# An antibody against a bacterial nucleotidyltransferase domain

The binder covers a surface made of the target's N-terminal segment, one face of a helix, and the strands and loop around its C-terminus. The target is a bacterial polymerase beta nucleotidyltransferase domain-containing protein, and the binder is an antibody Fv. Every structure and binding outcome here is computed, and none comes from an experiment.

Target: MILITKELPDEFKDDIIEAIKILNNAGCKEVYIFGSLVRGNYNEFSDIDIAVRGLSKKIFFEIGGKLLMNLKHKFDLVELEEGNSFSEFIEENEVFIRVA

Starting design: VH: EVKLHQSGAELVNPGASVKISCKAPGYKIRDNAMEWVKQRPGHGLEWIGEILAKLGKTNYNEKFKDKATFTADTSSNTAYMQLSSLTSDDSAVYYCAKEIFDYWGQGTTVTVSS VL: DIELTQSPSSMYASLGERVTITCKASQDIEFFINWFQQKPGKSPKTLIYHTTKLNDGVPSRFSGSGSGQDYSLIISSLEFEDMGIYYCLQLYDYPVTFGGGTKLELK

H: and L: mark the binder's heavy and light chains, each numbered sequentially, and target residues have no prefix. Each variant is compared with the working design, the best one so far.

## The CDR3 loops and their neighbors

L:F32 rests against I4 and I20, while L:L91 only grazes M1, I2 and L3. Do L:F32M and L:L91W together weaken the predicted hold? Yes, greatly. The methionine keeps only I4, the tryptophan meets M1 and V99, and distant H:R30 loses its bonds to E30 and Y32. The bulky indole may shift the whole binder, though neither mutation is tested alone.

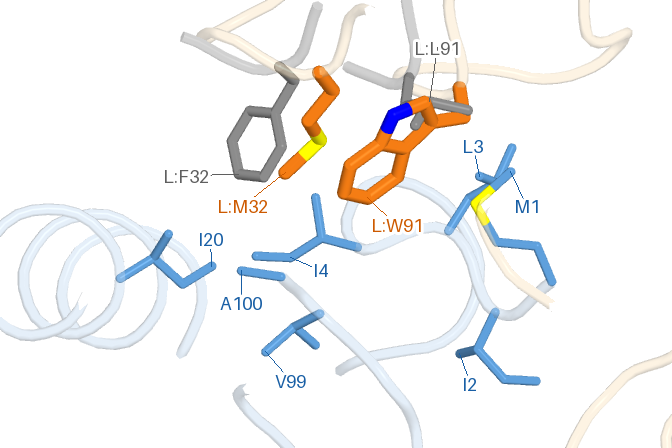
L:F32M and L:L91W near M1, I4, I20 and V99, with old side chains gray, new ones orange and target residues blue. In every panel, a dashed line is a polar contact in that particular model; the text goes by what most predictions agree on, which may be fewer bonds.

H:N32 hydrogen-bonds to the F96 backbone, and H:I100 lies against L3 and R98. Does the H:N32Q, H:I100T variant hold on more tightly? Seemingly not; its predicted grip loosens sharply. The complex cannot be modelled reliably, so there are no contacts to read. Lengthening the amide could spoil its hydrogen bond, and threonine gives up nonpolar surface.

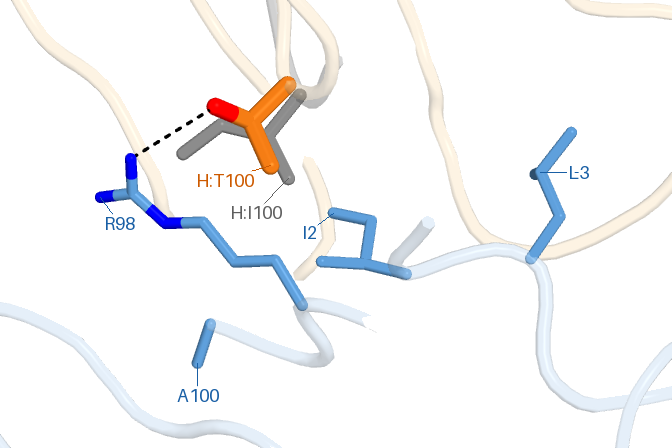
H:I100T near I2, L3, R98 and A100.

L:Y92 contacts M1, while L:Y94 touches M1, I2, T5 and K6 and hydrogen-bonds to the I2 backbone. With L:Y92L and L:Y94F, is the predicted hold as good as before? Yes, about as good, and the working design stays. The leucine merely brushes I4, T5 and I17, and the phenylalanine keeps only K6. These tyrosines' N-terminal contacts appear dispensable.

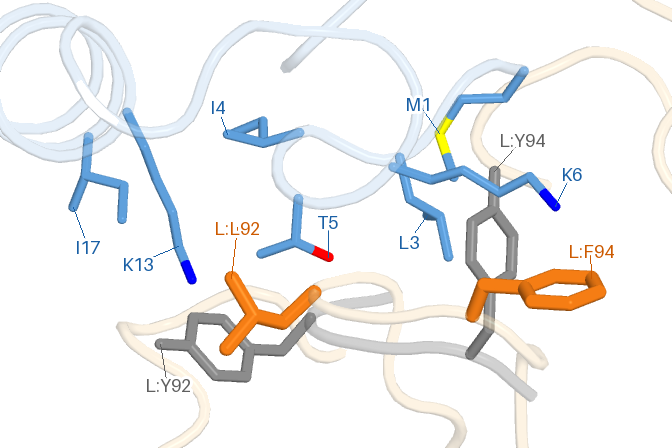
L:Y92L and L:Y94F near M1, T5, K6 and I17.

H:I100V alone trims the isoleucine lying against L3 and R98. Would this variant outcompete the working design? Plausibly not; they are predicted to be evenly matched, and isoleucine stays. Valine loses L3 but keeps R98, so a slightly smaller branched, nonpolar side chain seems sufficient.

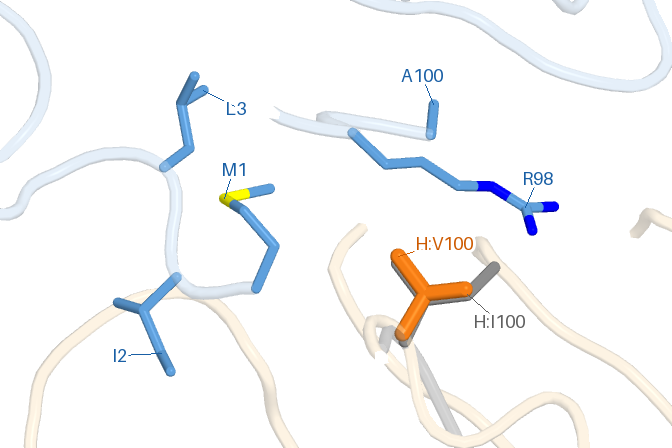
H:I100V near L3, R98 and A100.

## The heavy chain around V95

H:N32Y replaces the asparagine bonded to F96, and H:K54I replaces a lysine lying against V95. Do they reduce the predicted hold? Yes, severely. No trustworthy binding arrangement emerges. A ring may not fit where a small amide meets the backbone, but the lysine's loss could also matter.

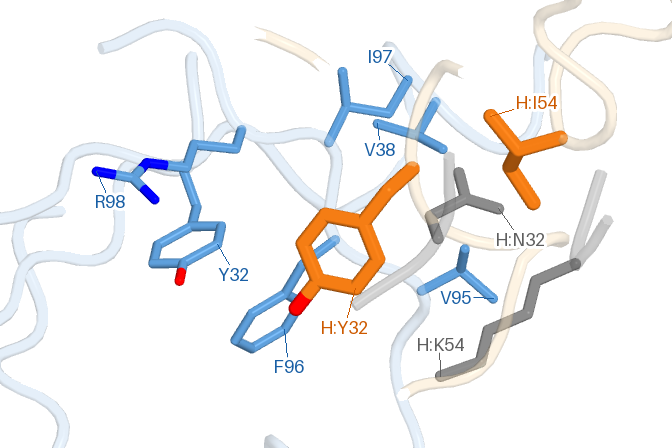
H:N32Y and H:K54I near V95, F96 and I97.

H:L52 touches E7, and H:K54 touches V95. Does the H:L52F, H:K54Y variant grip more tightly? Seemingly not; the predicted grip loosens. Neither ring finds a lasting target contact, and H:I29 loses E92. Flexible aliphatic chains may follow this surface better than rigid rings.

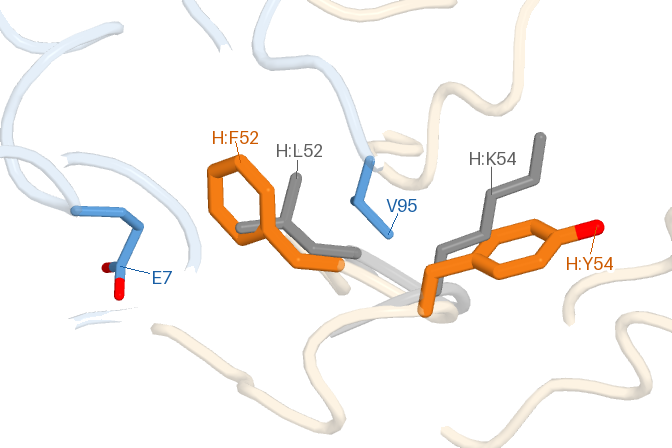
H:L52F and H:K54Y near E7 and V95.

## R98 and the helix around N24

H:E99 leans on R98, while L:K53 contacts N24 and K29 and hydrogen-bonds to the C28 backbone. With H:E99D and L:K53Q, does the binder hold on as well as before? Yes, and the prediction is better still, so this becomes the working design. Aspartate stays against R98, and glutamine keeps N24 and the C28 bond but leaves K29. H:I100 and L:Y49 gain A100, while H:L52 loses E7. Removing a positive charge beside K29 may help, as may shortening the acid; their shares cannot be separated.

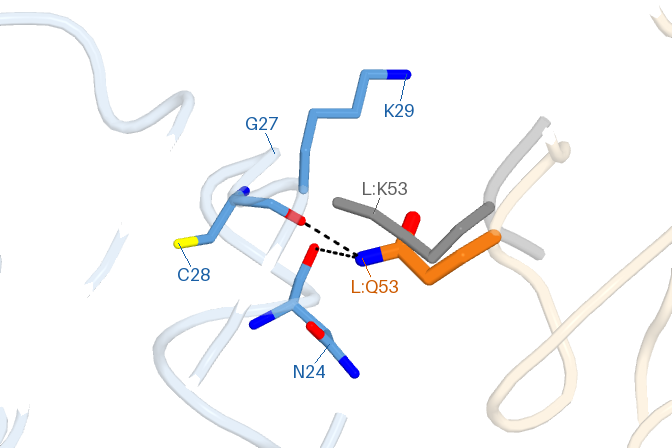
L:K53Q near N24, C28 and K29.

H:N32 bonds to the F96 backbone, and the new H:D99 sits against R98. Would the H:N32Q, H:D99S variant outcompete the working design? No, it is predicted to lose. Glutamine scarcely reaches F96, serine only skims I4 and R98, and H:I29 loses E91 and E92. Giving up both a backbone bond and an acid beside arginine is a likely cause.

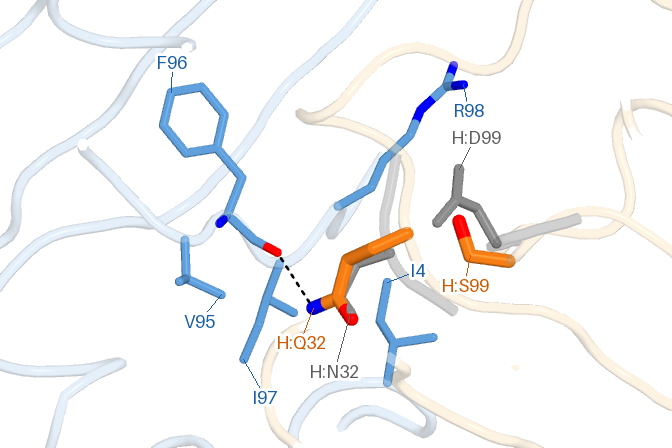
H:N32Q and H:D99S near I4, F96 and R98.

L:E30 touches I17 and forms a salt bridge with K21, while L:H50 contacts I20 and A100 and hydrogen-bonds to N24. Do L:E30V and L:H50F weaken the predicted hold? Yes, they do. Valine keeps only I17 and phenylalanine only I20, and the salt bridge from H:K57 to E7 also disappears. Neither replacement can bond through its side chain, which probably suits this partly polar helix poorly.

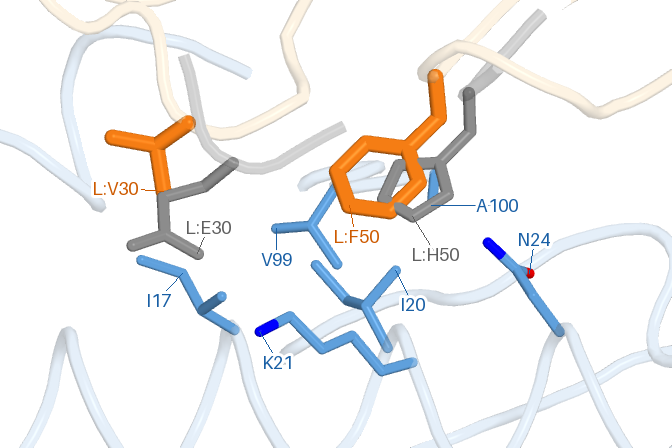
L:E30V and L:H50F near I17, I20, K21 and N24.

H:E50 has no stable target contact, and H:I100 now touches R98 and A100. Does the H:E50V, H:I100V variant hold on more tightly? Seemingly not; its predicted grip slackens. H:V50 makes no stable contact either, and H:V100 loses A100. Valine at H:100 was tolerated earlier, which casts suspicion on H:E50V, perhaps through lost support for the loops. However, the working design has changed since then, so the A100 contact may matter too.

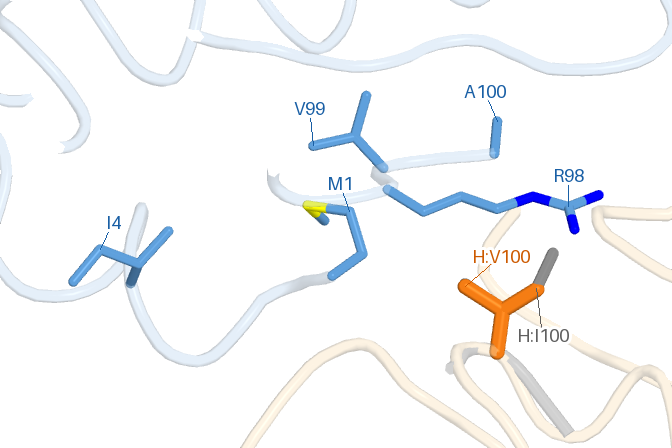
H:I100V near R98, V99 and A100.

## CDR-H3 and the C-terminal strand

H:D102 forms a salt bridge with R98. Does the H:D102L variant hold on as well without it? Yes, and it is predicted to do even better, becoming the working design. Leucine hardly meets R98, but H:D31 now lies against that residue and hydrogen-bonds to its backbone, and H:N32 gains V95. H:I29 loses E91 and E92, and H:R30 its bond to Y32. The benefit seems indirect, with CDR-H1 settling differently along the strand.

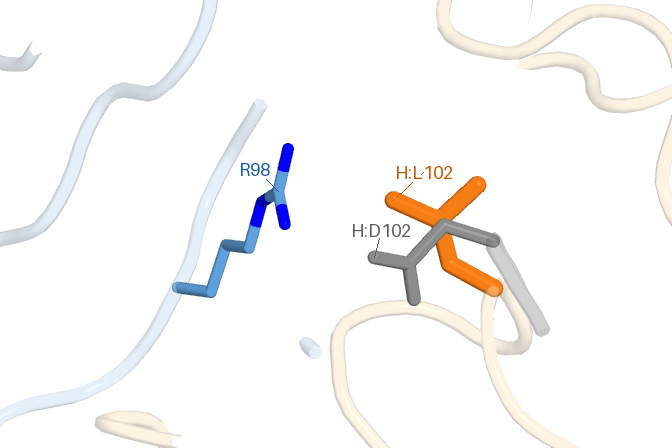
H:D102L beside R98.

H:I100A cuts the isoleucine touching R98 and A100 down to a methyl group. Would this variant outcompete the working design? No, it would be expected to lose. Alanine keeps R98 but misses A100. Given valine's earlier tolerance, the position probably accepts a small trim but still needs nonpolar bulk.

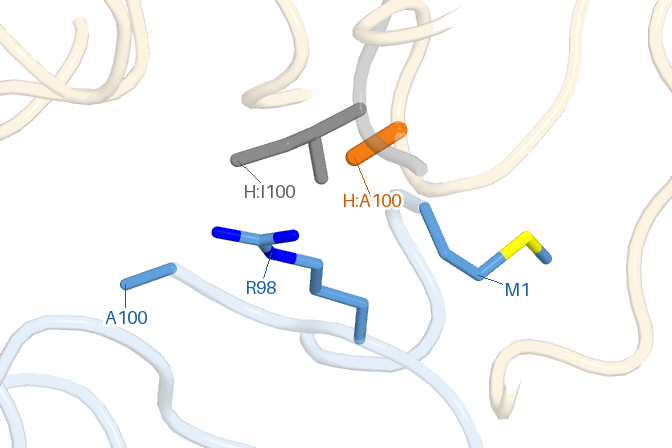
H:I100A near M1, R98 and A100.

H:L102 makes only glancing contact with R98. Does H:L102F reduce the predicted hold? Yes, it does. The ring presses against R98, but L:H50 loses A100 and L:Q53 loses a hydrogen bond to N24. Although other contacts appear, the larger side chain may pull the light chain out of position.

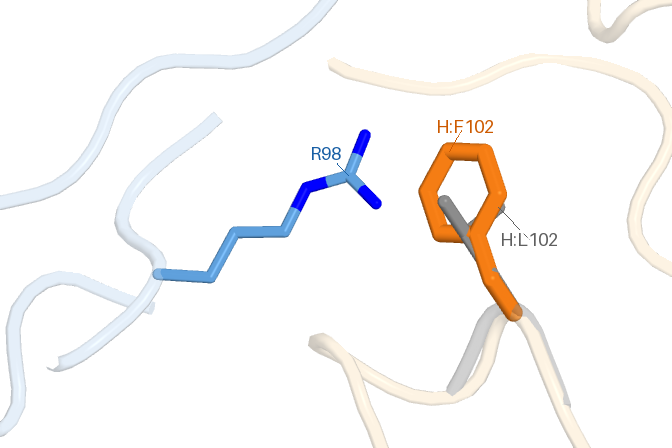
H:L102F beside R98.

## The flanking loops

At this stage L:F32 contacts I17 and I20, and L:Y94 contacts K6. Does the L:F32L, L:Y94S variant hold on more tightly? Seemingly yes; the predicted grip improves, and it becomes the working design. Leucine keeps only I17, and serine has no persistent contact. H:I100 trades R98 for M1 and V99, while L:E30 loses its K21 salt bridge and comes near the like-charged D14. The contacts do not clearly explain the gain, though smaller side chains may let the binder reseat.

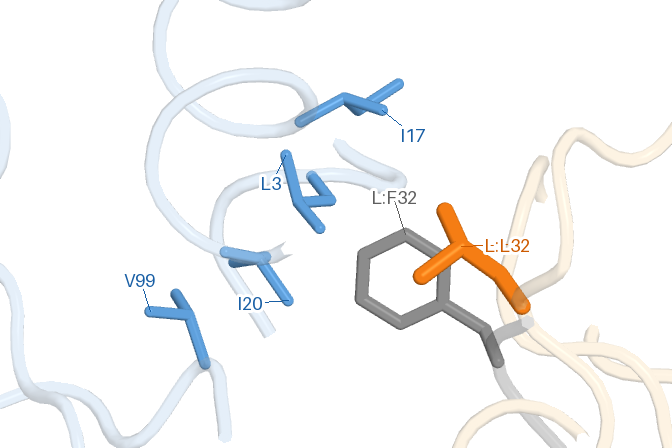
L:F32L near L3, I17, I20 and V99.

H:N32 lies against V95 and shares a backbone-to-backbone hydrogen bond with F96, while H:L52 now touches I97. With H:N32R and H:L52Y, is the predicted hold as good as before? No, it is far weaker. The tyrosine reaches M1, E7 and I97. The arginine bonds to Y32 but brings its positive charge against R98, and the backbone bonds to F96 and R98 vanish. Repulsion and crowding probably outweigh the added contacts.

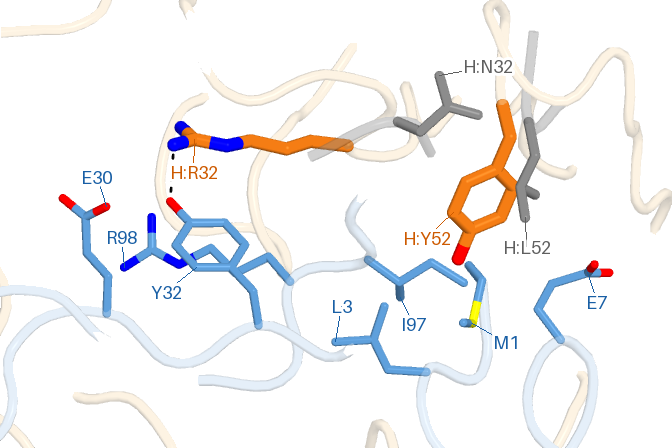
H:N32R and H:L52Y near E7, Y32, I97 and R98.

L:D93 only brushes K13. Would the L:D93Q variant outcompete the working design? Plausibly not; the predictions are about even, and aspartate stays. Glutamine finds no regular partner and H:I100 loses M1, suggesting that this peripheral charge contributes little.

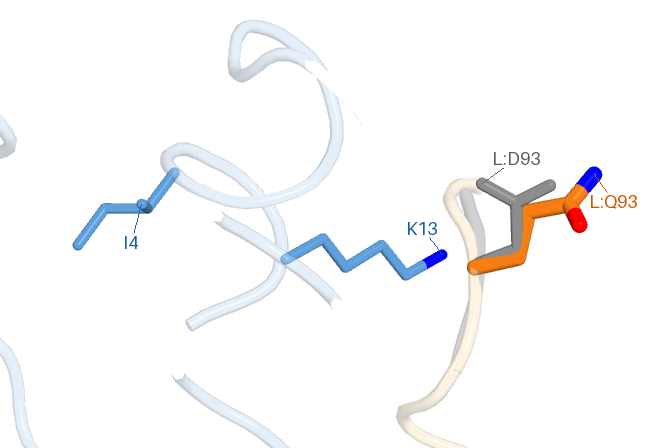
L:D93Q near I4 and K13.

## What the target favors

The best design carries H:E99D, H:D102L, L:F32L, L:K53Q and L:Y94S. It is predicted to bind far better than the start, with a confidently modelled interface.

Its sequence: VH: EVKLHQSGAELVNPGASVKISCKAPGYKIRDNAMEWVKQRPGHGLEWIGEILAKLGKTNYNEKFKDKATFTADTSSNTAYMQLSSLTSDDSAVYYCAKDIFLYWGQGTTVTVSS VL: DIELTQSPSSMYASLGERVTITCKASQDIEFLINWFQQKPGKSPKTLIYHTTQLNDGVPSRFSGSGSGQDYSLIISSLEFEDMGIYYCLQLYDSPVTFGGGTKLELK

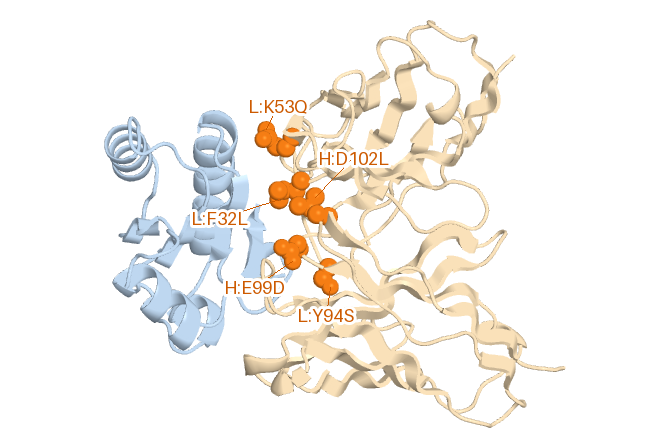
The whole final complex, with the target pale blue, the binder pale orange and side chains that differ from the start as orange spheres.

Along the C-terminal strand, the predictions favor backbone hydrogen bonds from H:D31 and H:N32, an acid at H:99 paired with R98, and a branched nonpolar side chain at H:100 against M1, V99 and A100. At H:102 they prefer leucine to aspartate or phenylalanine. Salt bridges from H:R30 to E30 and E91, and from H:K57 to E7, flank this region, though neither position is varied.

On the helix, they favor polar L:H50 and L:Q53 at N24, with L:F31, L:L32 and L:Y92 covering I17. Large rings seem unnecessary at L:32 and L:94.

The predictions argue against alanine at H:100. They also discourage larger residues at H:32, rings at H:52, tryptophan at L:91 and stripping polar groups from the helix contacts, although those mutations appear only in pairs. Across this surface, they favor side chains that fit over ones that merely add contacts.